The target is a YcfA family protein with this sequence: MVTRDFSGFEIAKVLANSGNFDWVRTTGDHAILKWSAPPDHDTDDRTVSVPLHDRVPTGTLRSIGDDAGMNDFDEFCQWLDHNR

The starting design is a helical minibinder of 90 residues: RVLPEDDLREIVGDLLAIAVYVGNDDDANTLNGILTNGNLGDVITPDEAVRFARTAARRLDELLRRRPSEKLPMYRRRLRRVRRRLRAAA

Folding the sequences together gives this model.
Amino acid sequence: MVTRDFSGFEIAKVLANSGNFDWVRTTGDHAILKWSAPPDHDTDDRTVSVPLHDRVPTGTLRSIGDDAGMNDFDEFCQWLDHNR
Amino acid sequence: RVLPEDDLREIVGDLLAIAVYVGNDDDANTLNGILTNGNLGDVITPDEAVRFARTAARRLDELLRRRPSEKLPMYRRRLRRVRRRLRAAA
């Protein structure tokens, strides 16, 4: 069983430290993180907004994973849990 | 002088991002706890924010010497903006 219980802080920290995202802005209680595609790749940049709440609802967690380019939700959650 | 609540939220958020970047887990946990409050002015003073900014500056200077990174200029610019805003409020 894969945990799905993460704070926004844990998610933003893992994206920044392990996911090669830049924490480019904090606005209100959201972290704005950006992943810049390599220059000669056919891939768009990714921007993810992470609410810095104590517990992020599962639906929001799915949206964060999708926006971060993580194709499998369970793998995303395993990766967060391993790197927090 | 008193910082507006929205300005204080931006300052604390920037200090949090820097603390995460430099690996200061203690400051990151403290700043995150502060940021989740409904009224930051009740839980952090500008003087306390200045102390967090000093630690951030020291840690970024250490990283510049030991492990320079292409991301480092961005975090240093954000810290300079934070420090200017705190000085203006003093």

The site includes a target helix carrying F9 and K13, a strand running from D22 to T27, and nearby loops containing G28, D29 and L52 to D54. At the start, the binder's first helix lays L16, A17 and V20 against the patch formed by target F9, K13 and W23, while binder G13 makes a backbone hydrogen bond to target T26. The second helix also meets target F9 and K13, and the fourth lies beside target D22, W23 and V24.

All structures and effects on binding described here are computed, not measured. Each step makes one substitution in the best design so far.

## Step 1: Position 36

With T to V at position 36 in place, predicted binding rises. In the binder's second helix, T36 only grazes target L52 and D54, whereas V36 packs against L52. Valine has much the same shape as threonine, with a methyl group in place of the hydroxyl, so it probably makes a better neighbour for leucine.

Contacts also shift elsewhere. Binder R9 reaches target G28, binder K71 gains a hydrogen bond to the backbone of target F21, and binder M74 moves from target V24 to D22. V36 is carried forward.

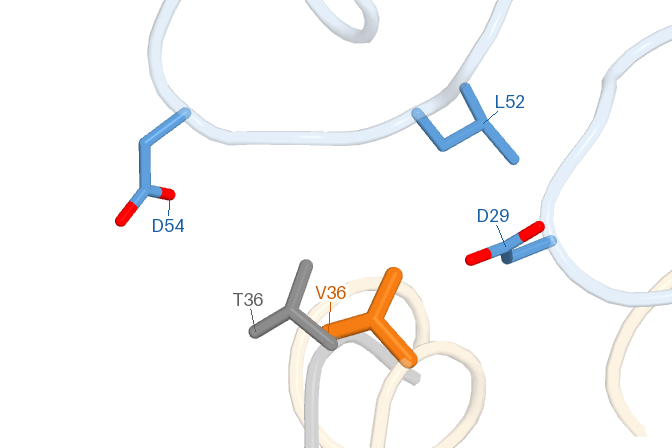
T to V at position 36, with the old side chain in gray, the new one in orange, and target D29, L52 and D54 in blue. Dashes in these pictures mark polar contacts in a single prediction; the description keeps to bonds found in a majority of the models.

## Step 2: Position 35

Consider L to R at position 35, which is predicted to hurt binding badly. Binder L35 rests against target T26, but with arginine there the binder has no reliable placement on the target. A likely reason is that a long, charged side chain needs water or a polar partner, and fits poorly in a space suited to leucine. L35 stays.

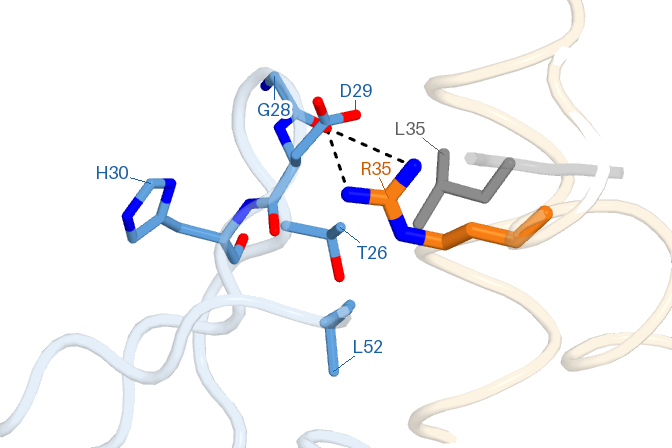
L to R at position 35, with target T26, G28, D29, H30 and L52.

## Step 3: Position 20

Grafting V to L at position 20 onto the best design so far loosens its modelled grip. Binder V20 touches target F9, K13 and W23, and its backbone hydrogen-bonds to target N17. The leucine variant's position is too uncertain for its contacts to be read. Both residues are hydrophobic, so the trouble may be leucine's greater length and different branching. V20 is kept.

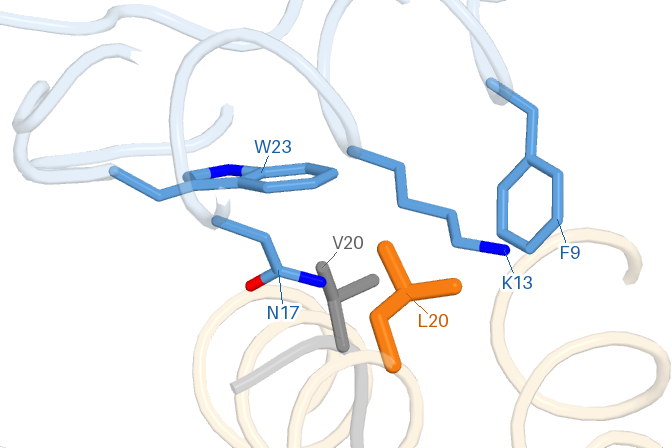
V to L at position 20, with target F9, K13, N17 and W23.

## Step 4: Position 25

The substitution is D to W at position 25, and the computed verdict is that it destabilizes binding. Binder D25, in the second helix, forms a salt bridge with target K13. With tryptophan, no dependable bound arrangement emerges. Losing the charge could be responsible, as could adding a bulky ring, and this step cannot separate the two. D25 remains.

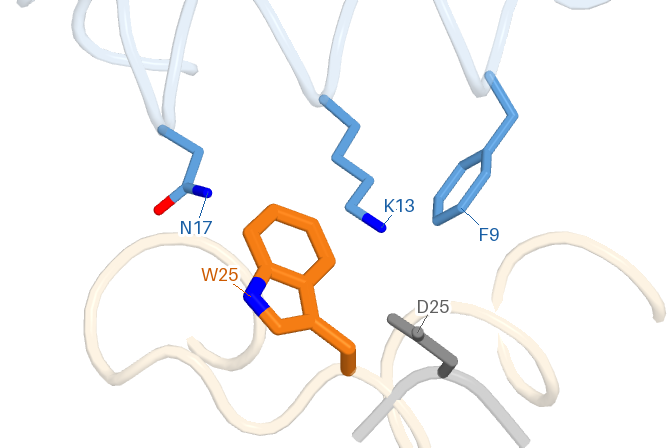
D to W at position 25, with target F9, K13 and N17.

## Step 5: Position 32

Once N to L at position 32 is in the sequence, affinity is expected to be lower. Binder N32 lies against target F9, and leucine might seem a natural partner for that aromatic ring. Yet the variant does not dock convincingly, so there are no new contacts to explain the loss. A hydrophobic neighbour does not guarantee that a hydrophobic substitution helps. N32 stays.

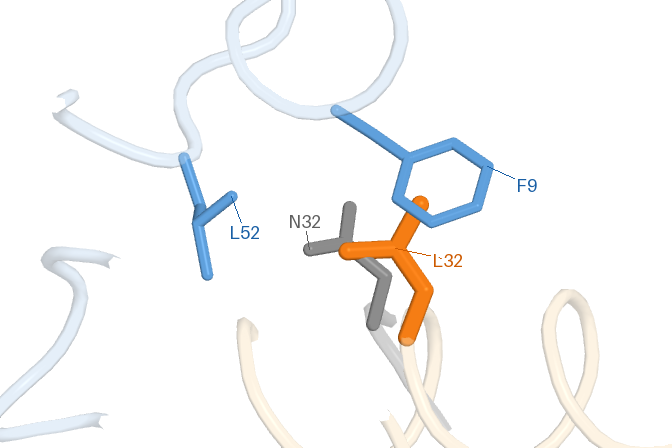
N to L at position 32, with target F9 and L52.

## Step 6: Position 78

In terms of predicted binding, R to M at position 78 makes the binder far superior to the best design so far. R78, in the binder's fourth helix, hydrogen-bonds to the backbone of target W23, while M78 instead packs against target V24. Methionine's flexible, nonpolar chain plausibly suits that valine and avoids the cost of drawing a charge out of water.

The wider interface changes too. Binder R9 meets target D29, and binder E10 gains packing against target T27 and a hydrogen bond to the backbone of target G28. Meanwhile, binder V20 leaves target F9 and W23, and binder D25 loses its salt bridge with target K13, so that bridge appears dispensable. Some of the gain may come from this resettling toward the target's G28 loop. M78 is carried forward with V36.

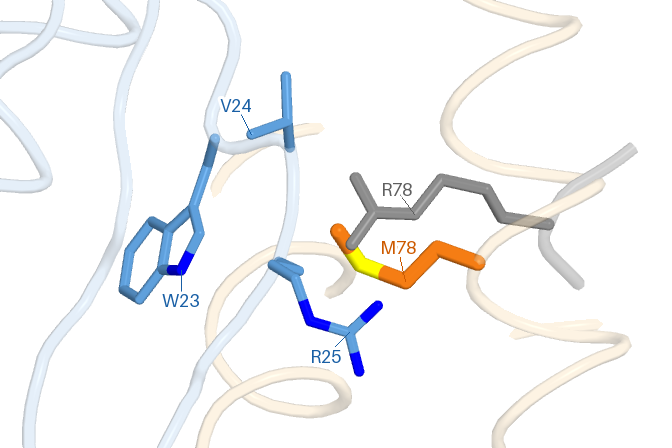
R to M at position 78, with target W23, V24 and R25.

## Step 7: Position 13

With G to S at position 13 in place, predicted binding falls sharply. Binder G13 lies close enough to target T26 to hydrogen-bond through its backbone, and the serine variant cannot be placed with confidence. Glycine has only a hydrogen where other residues carry a side chain. The first helix probably approaches the target so closely here that even serine is too large. G13 is retained.

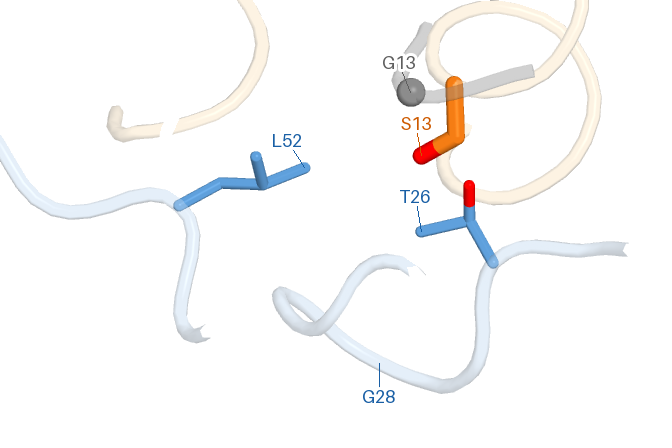
G to S at position 13, with target T26, G28 and L52.

## Step 8: Position 17

Now take A to D at position 17, which is expected to do great harm to binding. Binder A17 sets its methyl group against target W23, whereas the aspartate variant finds no clear way to sit on the target. Pressing a larger, negatively charged group against tryptophan would probably strip away its water with little in return. A17 stays.

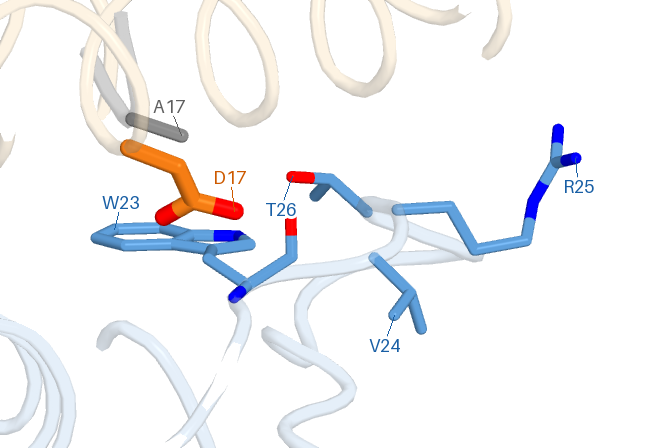
A to D at position 17, with the variant laid onto the earlier design's pose beside target W23, V24, R25 and T26.

## Step 9: Position 74

Introducing M to P at position 74 weakens the binder's predicted hold on the target. Binder M74 at this stage touches both target D22 and V24, while proline makes no lasting contact. Binder R9 also loses target D29, and binder L35 loses target L52. Proline lacks both methionine's reach and the backbone NH used in helical hydrogen bonds, so it may disturb the fourth helix as well as remove packing. M74 is kept.

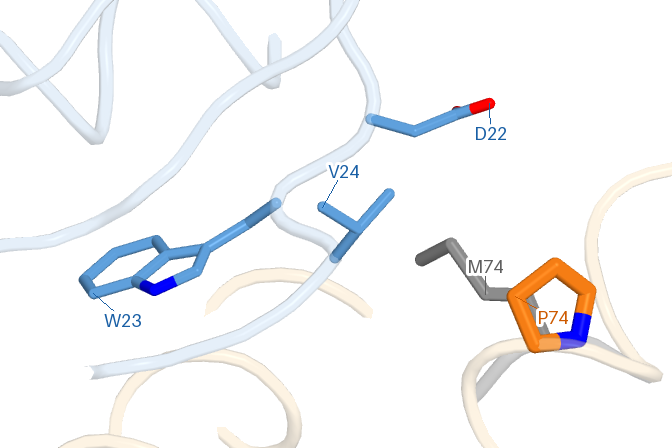
M to P at position 74, with target D22, W23 and V24.

## Step 10: Position 71

For K to E at position 71, the computed verdict is a less stable complex. Binder K71 lies along target D22, forms a salt bridge with it, and hydrogen-bonds to the backbone of target F21. E71 keeps none of these contacts, which is consistent with glutamate being repelled by aspartate and unable to donate the hydrogen bond.

A new hydrogen bond from binder N37 to target D54 does not make up the difference, and binder R9 and L35 again part from target D29 and L52, respectively. K71 remains.

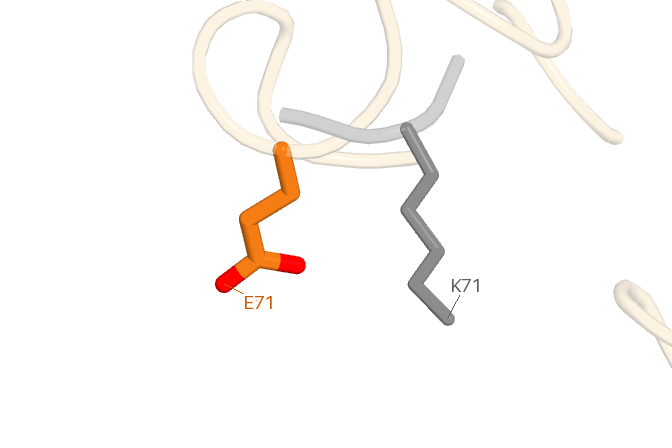
K to E at position 71, with the old binder laid onto the new pose and no target residue close enough to be drawn.

## Step 11: Position 13

Once G to L at position 13 is in the sequence, predicted affinity is much lower. Where glycine brings the binder's backbone up to target T26, leucine leaves no trustworthy picture of the complex. Leucine generally favors helices more than glycine does, but that is little use without room for it. Small polar serine and larger nonpolar leucine both fare badly, which points to crowding as the cause. G13 stays.

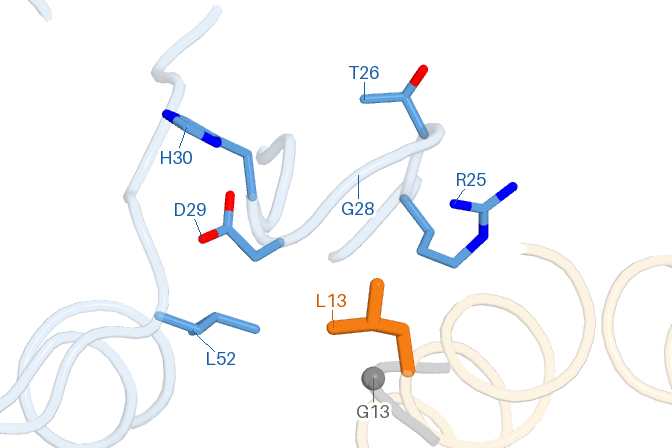
G to L at position 13, with target R25, T26, G28, D29, H30 and L52.

## Step 12: Position 10

In modelled binding, E to L at position 10 leaves the binder far inferior to the best design so far. Binder E10 lies against target T27 and G28 and hydrogen-bonds to the G28 backbone. L10 merely brushes target T26, and its side chain cannot accept a hydrogen bond.

One helical turn away, binder D14 loses backbone-mediated hydrogen bonds with target T26, and binder R9 loses target D29. New packing of binder V20 against target W23 and binder V36 against target L52 does not compensate. The glutamate seems to help seat this whole stretch of helix, and it is retained.

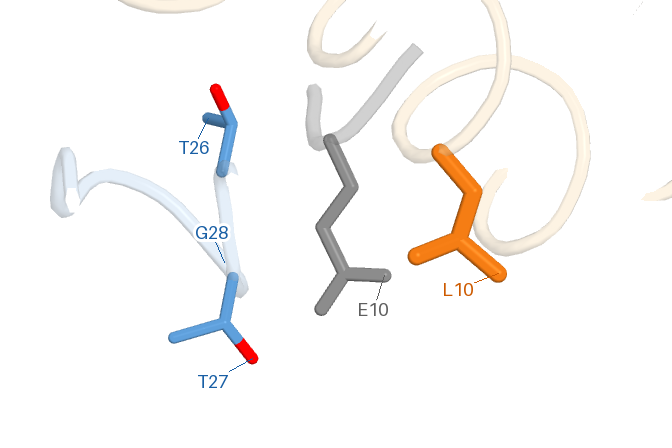
E to L at position 10, with target T26, T27 and G28.

## Step 13: Position 10

With E to D at position 10 in place, predicted binding drops steeply. Aspartate keeps the charge and the hydrogen bond to the backbone of target G28, but lacks glutamate's packing against target T27 and G28. Binder D14 also loses its backbone hydrogen bond to target T26, while binder R9 and V36 lose touch with target D29 and D54, respectively.

Aspartate is shorter by just one methylene group. That length apparently lets glutamate make the hydrogen bond while its neighbours stay in position. E10 stays.

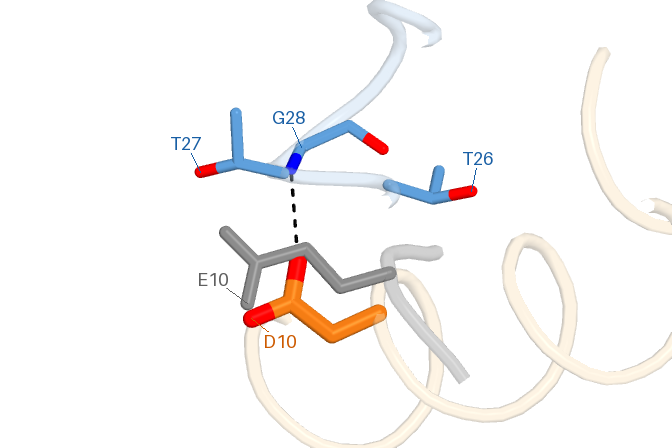
E to D at position 10, with target T26, T27 and G28.

## Step 14: Position 9

Turn to R to H at position 9, which makes little difference to predicted binding. Binder R9 rests on target G28 and D29, whereas histidine only skims these residues and target T26. Elsewhere, binder V20 regains target F9 and binder V36 meets target H53. Either the arginine's packing contributes little, or these gains offset its loss. With no clear advantage for histidine, R9 is kept.

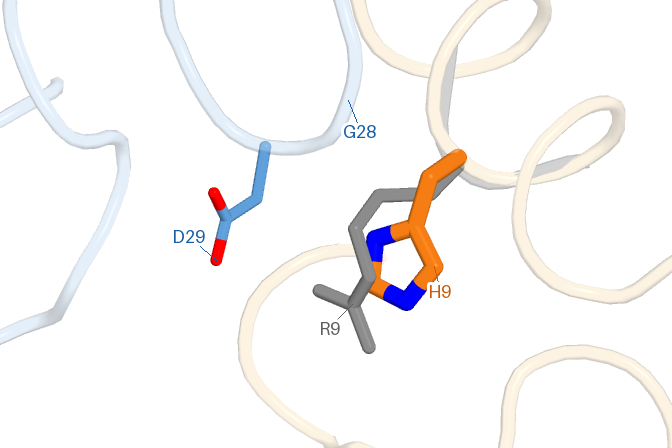
R to H at position 9, with target G28 and D29.

## Step 15: Position 7

Grafting D to E at position 7 onto the best design so far improves its predicted grip. Neither residue makes a stable contact with the target, so the contacts do not explain the gain. Glutamate generally suits helices better than aspartate and might steady the binder's first helix, but that is conjecture. E7 is carried forward with V36 and M78.

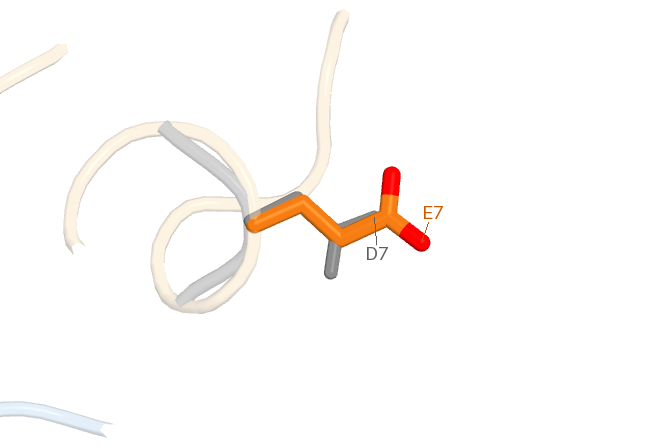
D to E at position 7, with no target residue close enough to be drawn.

## Step 16: Position 10

The substitution is E to M at position 10, and it is predicted to be strongly destabilizing for binding. Methionine makes only glancing contact with target T26, T27 and G28, replacing glutamate's packing and its hydrogen bond to the G28 backbone. Binder K71 also loses a hydrogen bond to target N20.

Methionine offers length without a carboxylate, aspartate offers a carboxylate without the length, and leucine offers neither. Together, the results suggest that this position needs both. E10 remains.

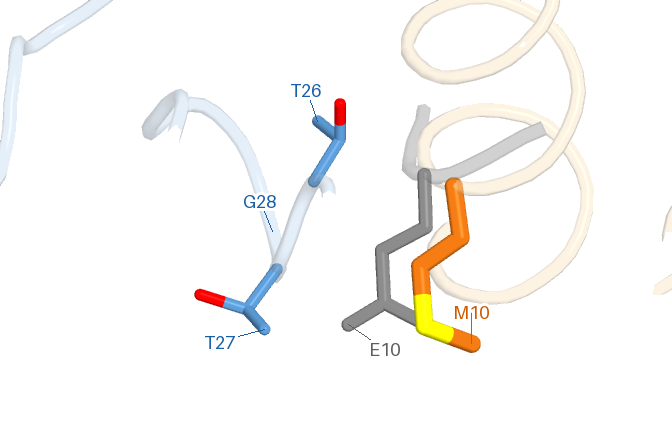
E to M at position 10, with target T26, T27 and G28.

## Step 17: Position 13

Once G to S at position 13 enters the design that now carries E7, expected affinity is again much lower. Binder G13 makes its backbone hydrogen bond to target T26, while the serine variant has no well-defined bound position. Whatever E7 contributes, it does not appear to relieve the crowding inferred here. G13 is kept.

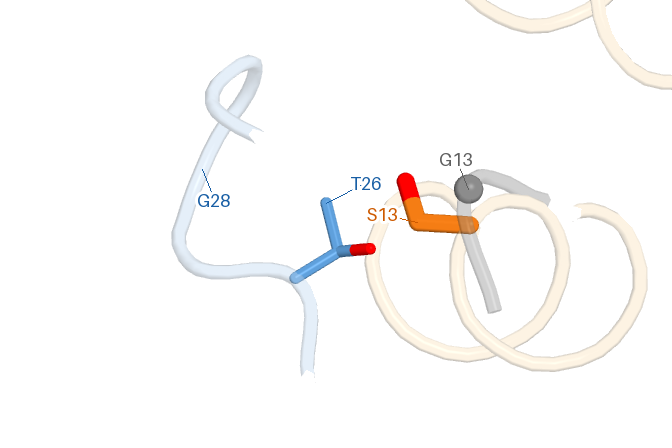
G to S at position 13, with target T26 and G28.

## The resulting design

The best design overall combines D to E at position 7, T to V at position 36 and R to M at position 78. It is predicted to bind far better than the starting design, and its interface is modelled with confidence.

Its sequence is: RVLPEDELREIVGDLLAIAVYVGNDDDANTLNGILVNGNLGDVITPDEAVRFARTAARRLDELLRRRPSEKLPMYRRMLRRVRRRLRAAA

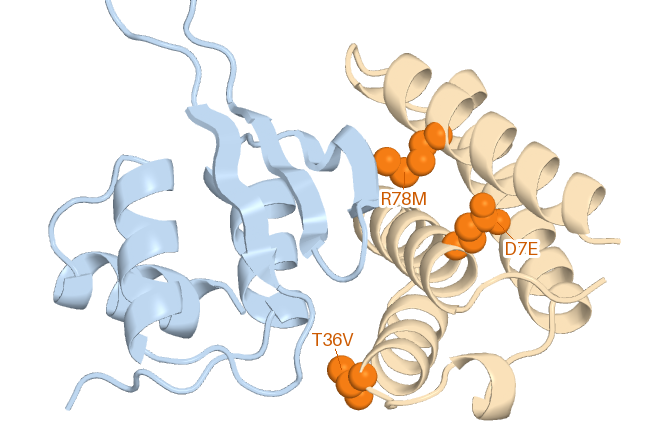
The whole final complex, with the target in pale blue, the binder in pale orange, and the side chains that differ from the start as orange spheres.

## What this target wants

The predictions favor a first helix that fits closely against target T26 to G28. On the binder, that means glycine at position 13, glutamate at position 10 to reach the backbone of target G28, and small, nonpolar alanine at position 17 against target W23. Binder D14 hydrogen-bonds with target T26 and binder L16 covers target F9 and W23, although neither is tested by substitution. Binder position 9 accepts histidine about as well as arginine, and position 7 prefers glutamate to aspartate without any steady target contact.

Along the binder's fourth helix, the predictions favor a positive lysine at position 71 opposite target D22, and flexible, nonpolar methionines at positions 74 and 78 around target V24. In the second helix, they favor hydrophobic L35 and V36 beside the target's L52 to D54 loop.

The substitutions to avoid most are those that add a side chain at binder position 13, put aspartate at 17 or arginine at 35, or shorten or neutralize the glutamate at 10. Predicted binding also suffers, though less, with leucine at 20 or 32, tryptophan at 25, a reversed charge at 71, or proline at 74.